Client: This site on an HTH tetR-type domain-containing protein mixes greasy side chains with charged and polar ones, across helices and loops. How does a nanobody cover the first kind without leaving the second short of partners?

The target sequence is: MVKQTFLNLPDEKKKRITAALLHEFSNHALIDAQVARIVKDANIARGAFYKYFDNLTDAYTYLYRIAIQEIHMNMHPSEKFDPAFFYDRVCEFISETQHSKYEAMMKLHMLRNEAALPSAMKTNSEQLLKMSPEMWSAMVLSHEVINSVFVDPENREKNLKRFKESLYLIDRGSKR

The starting nanobody (VHH) is: EVQLVESGGGLVQAGGSLRLSCVASGISVSTDGMAWYRQPPGNERDWVATITIVFTKYADSVKGRFTVSRDNAKNTLYLQMNSLEPEDTATYYCWDNDNFIWGQGTLVTVSS

Consultant: That has to be judged position by position. All the structures and binding effects here are computed, not measured. Numbering runs sequentially along each chain, with no antibody scheme.

At the start, the binder's CDR1 and CDR3 meet target R65, CDR2 lies along the helices carrying K14 and Y62 through E70, and framework residues cover M73 through E79. Each mutant is compared with the parent sequence, meaning the best design so far.

Client: Binder G33, in CDR1, only grazes target Q69. Would you expect G33M to help this binder engage the target?

Consultant: Yes, it should help. Methionine rests against target Q69 and H72, probably filling space that glycine leaves empty. Binder T31 also gains hydrogen bonds to R65 and Q69, and binder Y37 one to H76, though binder K57 slips off M73. G33M joins the parent sequence.

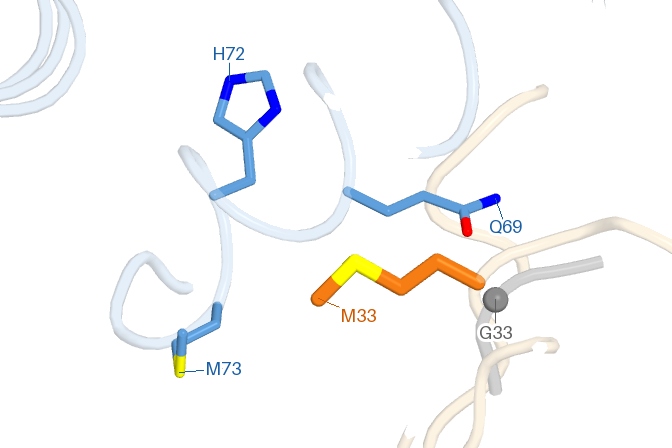
G33M beside target Q69, H72 and M73, with the old residue gray, the new one orange and target residues blue. In every panel, a dashed line is a polar contact in that particular model; some don't hold up in repeat predictions, and the text doesn't count them.

Client: Binder T31, also in CDR1, now touches target L7 and R65, with hydrogen bonds to R65 and, through its backbone, Q69. Should T31E go into the affinity-maturation round?

Consultant: Optional; predicted binding seems unaffected. Glutamate makes a salt bridge to R65, keeps the backbone bond and trades L7 for target M1. Binder D32 and D98 already pair with R65, so another acid may add little. T31 stays.

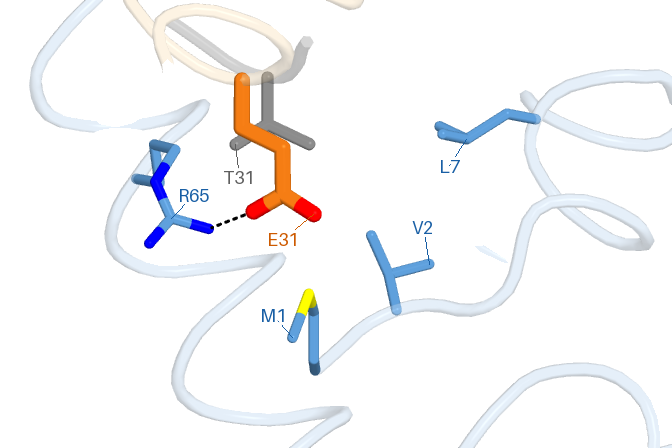
T31E with target M1, V2, L7 and R65.

Client: Binder D98, in CDR3, has that salt bridge to target R65 and a hydrogen bond to Q69. Is D98Y expected to be affinity-enhancing or affinity-reducing?

Consultant: Expected to be reducing. Tyrosine leans on R65 and hydrogen-bonds to the target backbone at M121 and K122, but gives up both original interactions. The new contacts apparently cannot repay the loss of a well-placed carboxylate, so D98 remains.

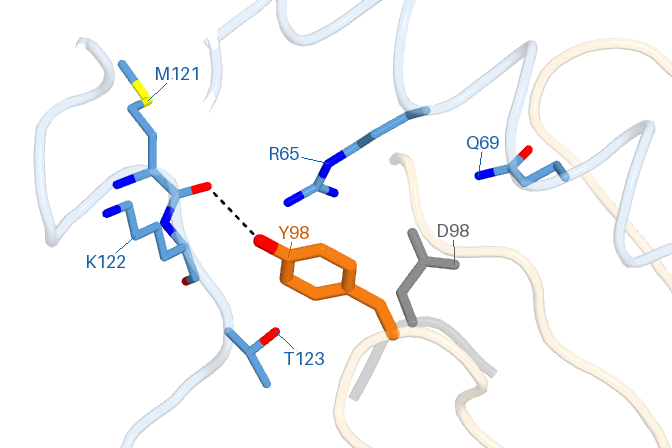
D98Y with target R65, Q69, M121, K122 and T123.

Client: Next door, binder N97 just brushes target H72. Label the N97Y variant as gain, loss, or neutral with respect to binding.

Consultant: Neutral, by prediction. Tyrosine reaches a target loop, hydrogen-bonding to the M75 backbone and touching P77. Binder Y37, W95 and W102 already cover that loop, which may limit the benefit. The parent sequence is unchanged.

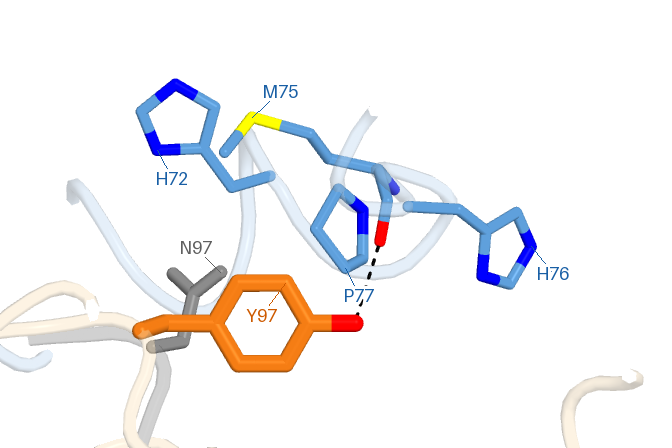
N97Y with target H72, M75, H76 and P77.

Client: Binder I53, in CDR2, sits against target Y62 and I66. Would you expect I53Y to help engagement?

Consultant: No, it should hinder engagement. Tyrosine keeps Y62 and picks up target L7, but loses I66. A compact aliphatic side chain probably fits this hydrophobic patch better than a long, flat ring with a polar tip. I53 is retained.

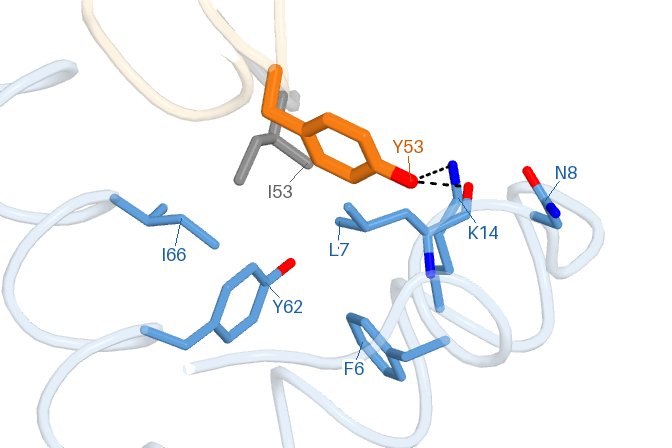
I53Y with target F6, L7, N8, K14, Y62 and I66.

Client: Back to binder M33, which lies against target Q69 and H72. Should M33H go into the maturation round?

Consultant: No; it seems to undermine predicted binding. Histidine still touches Q69 but, like the original glycine, misses H72. Methionine's flexible, nonpolar chain likely settles where a rigid polar ring cannot, so it stays.

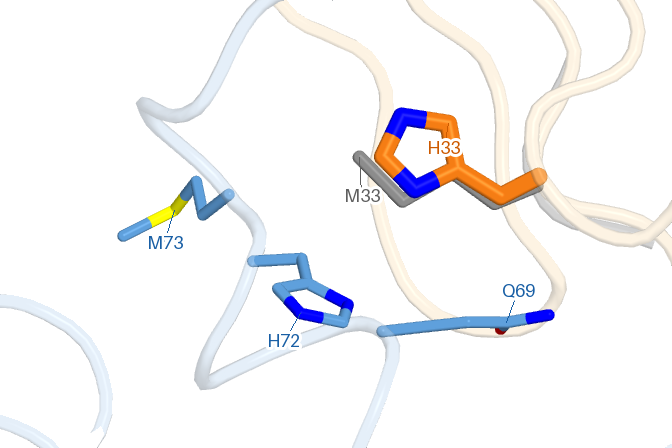
M33H with target Q69, H72 and M73.

Client: Binder I27, in CDR1, has no lasting contact with the target. Is I27N expected to enhance or reduce affinity?

Consultant: Expected to reduce it sharply. Asparagine makes no consistent contact either, yet binder T31 loses its hydrogen bonds to target R65 and Q69. My inference is that isoleucine supports the shape of CDR1 from within the nanobody, a job a polar side chain does poorly. I27 is kept.

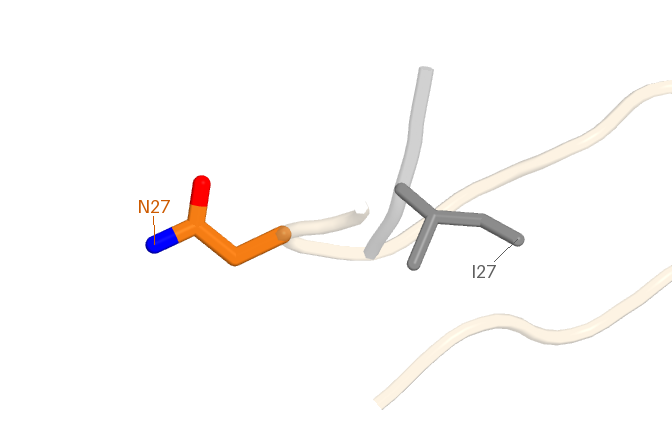
I27N, with the old binder laid onto the new pose and no target residue near enough to draw.

Client: Binder S30, in the same loop, skims target L7. Is S30D a gain, a loss, or neutral?

Consultant: Predicted to be neutral. Aspartate adds a hydrogen bond to target Q4, but if that bond is exposed it may simply replace one to water. The parent sequence keeps serine.

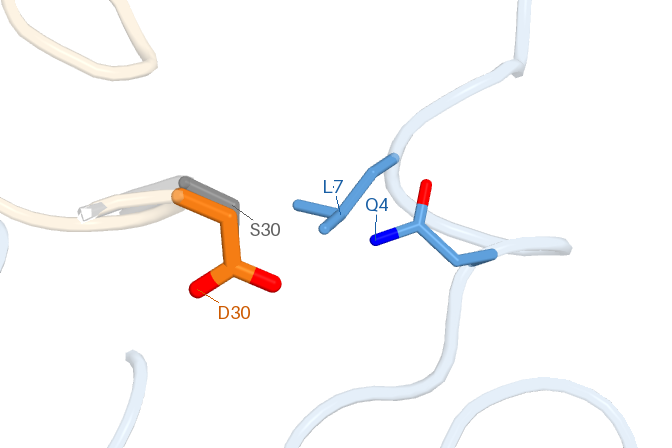
S30D with target Q4 and L7.

Client: Binder D32, in CDR1, forms a salt bridge with target R65. Would you expect D32Y to help the binder engage?

Consultant: No, modelled engagement seems unaffected. Tyrosine lies against R65 instead of pairing with its charge. Aromatic rings often sit well on arginine, and binder D98 still supplies an acid, which may explain the even trade. D32 stays, though it looks more replaceable than D98.

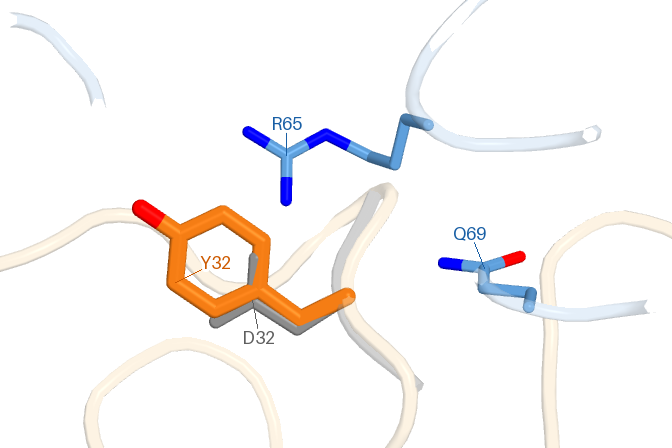
D32Y with target R65 and Q69.

Client: Return to binder T31, with its contact to target L7 and hydrogen bonds to R65 and Q69. Does T31H belong in the maturation round?

Consultant: Optional; binding is predicted to stay about the same. Histidine touches target M1 and R65 and drops the hydrogen bond to R65. Threonine, glutamate and histidine all keep the backbone bond to Q69, suggesting that the main chain's position matters more than the side chain here. We keep threonine.

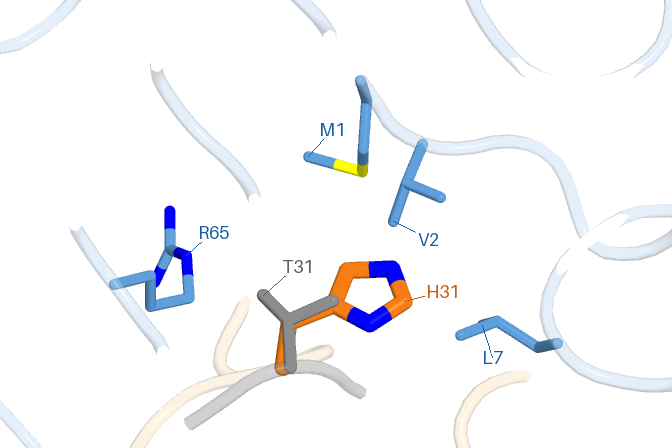
T31H with target M1, V2, L7 and R65.

Client: Binder S28, in CDR1, makes only glancing contact with target M1. Is S28G expected to be affinity-enhancing or affinity-reducing?

Consultant: Expected to be strongly reducing. The mutant has no reliably predicted placement on the target, so there are no new contacts to interpret. Losing so faint a contact hardly explains that; glycine may make CDR1 too flexible. S28 remains.

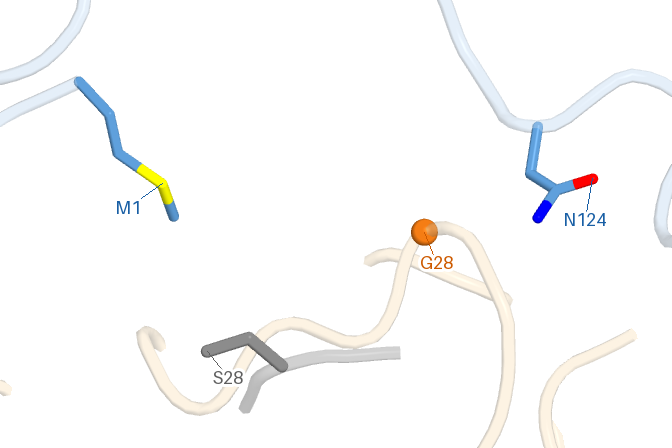
S28G laid onto the earlier design's pose, with target M1 and N124.

Client: Binder N97 in CDR3 still only brushes target H72. How would you label N97V: gain, loss, or neutral?

Consultant: A predicted loss. Valine makes no dependable contact with the target. It is probably too short to reach, and branching so near the backbone may not suit the loop. Hydrophobicity alone seems insufficient here, and the mutation is dropped.

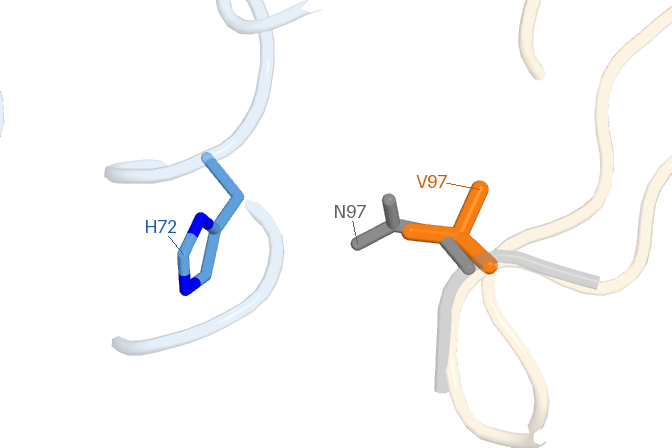
N97V with target H72.

Client: Binder V54, in CDR2, rests on target I66. Would you expect V54L to help engagement?

Consultant: Yes, it should help. Leucine holds I66 and extends to target K14 and T18, while the backbone of binder I53 gains a hydrogen bond to K14. Binder T50 picks up target M73, and M33 shifts from H72 to M73. The extra carbon likely lets leucine span two helices, using lysine's hydrocarbon stem as a nonpolar surface. The parent sequence becomes G33M+V54L.

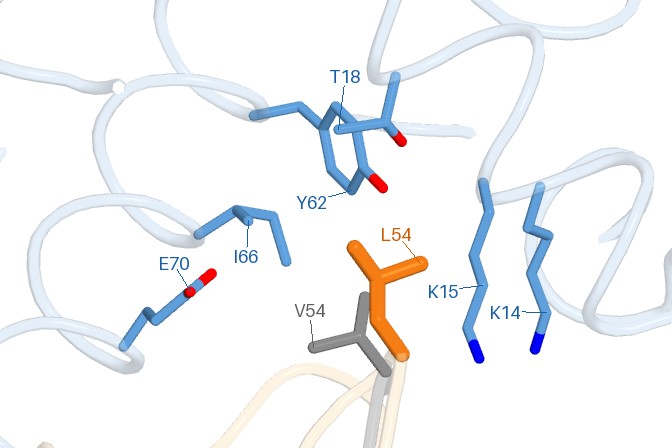
V54L with target K14, K15, T18, Y62, I66 and E70.

Client: In this parent sequence, binder N97 has no persistent target contact. Should N97F go into the maturation round?

Consultant: Yes; it seems to boost predicted binding. Phenylalanine settles against target I68, Q69 and H72, and binder M33 regains H72, although binder T52 loses Q69. The ring apparently has the reach that valine lacks. Tyrosine has that reach too, but its hydroxyl may steer it toward the M75 backbone instead. That comparison is tentative, since the tyrosine and valine mutants lack V54L. N97F is carried forward.

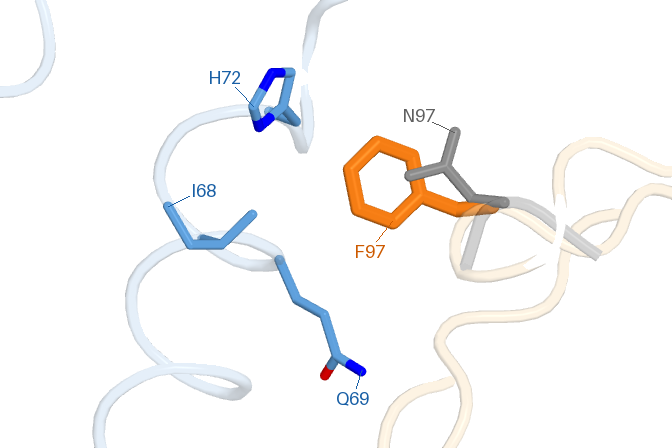
N97F with target I68, Q69 and H72.

Client: Binder N99, in CDR3, lightly touches target N124 and Q127. Is N99Q expected to enhance or reduce affinity?

Consultant: Expected to do neither. Glutamine only grazes Q127, so the longer amide seems to find no real partner at this edge of the interface. N99 stays.

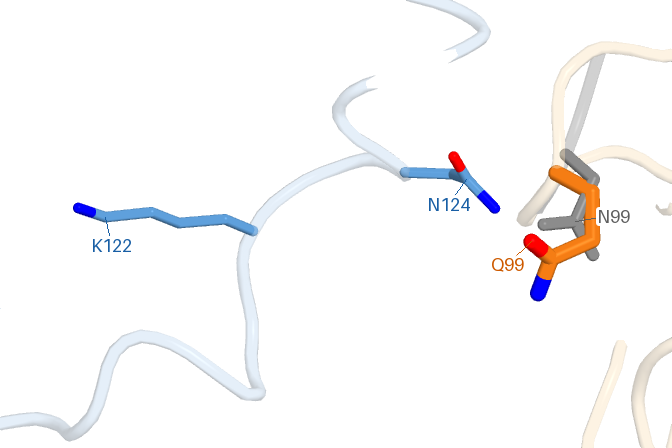
N99Q with target K122 and N124.

Client: Which design comes out best overall?

Consultant: G33M+V54L+N97F. It is predicted to bind far better than the starting nanobody, and its interface is modelled with confidence.

Its sequence is: EVQLVESGGGLVQAGGSLRLSCVASGISVSTDMMAWYRQPPGNERDWVATITILFTKYADSVKGRFTVSRDNAKNTLYLQMNSLEPEDTATYYCWDFDNFIWGQGTLVTVSS

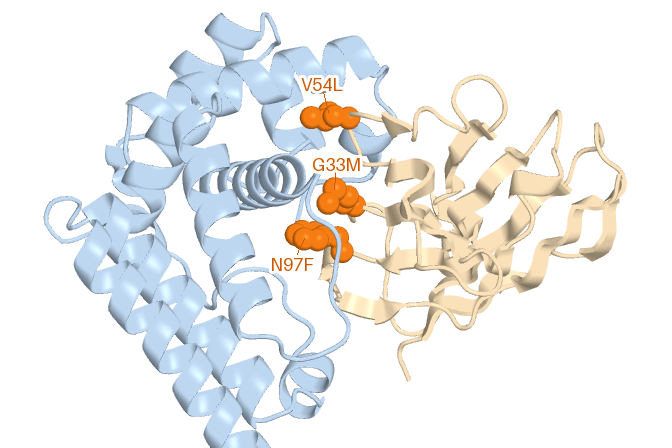
The whole final complex, with the target pale blue, the binder pale orange and side chains that differ from the start as orange spheres.

Client: So what does this target want from a binder?

Consultant: The predictions favor nonpolar side chains with enough reach to cover its helices. That means flexible methionine at binder 33 against target Q69, H72 and M73, and phenylalanine at 97 against I68, Q69 and H72. In CDR2 they favor aliphatic residues: isoleucine at 53 against target L7, K14, Y62 and I66, and leucine at 54 against K14, K15, T18 and I66.

They also favor an acid at binder 98, paired with target R65 and hydrogen-bonded to Q69. Binder framework residues Y37, R45, W47, W95 and W102 hold the target's H76 to E79 loop, while F55 and K57 meet E70, M73 and N74, though no mutant tests their importance. Binder positions 30, 31, 32 and 99 accept the substitutions tried without a predicted gain.

The predictions argue against tyrosine at binder 53 or 98, histidine at 33 and valine at 97. Above all, they warn against asparagine at 27 and glycine at 28, where residues that hardly meet the target appear to hold CDR1 in shape.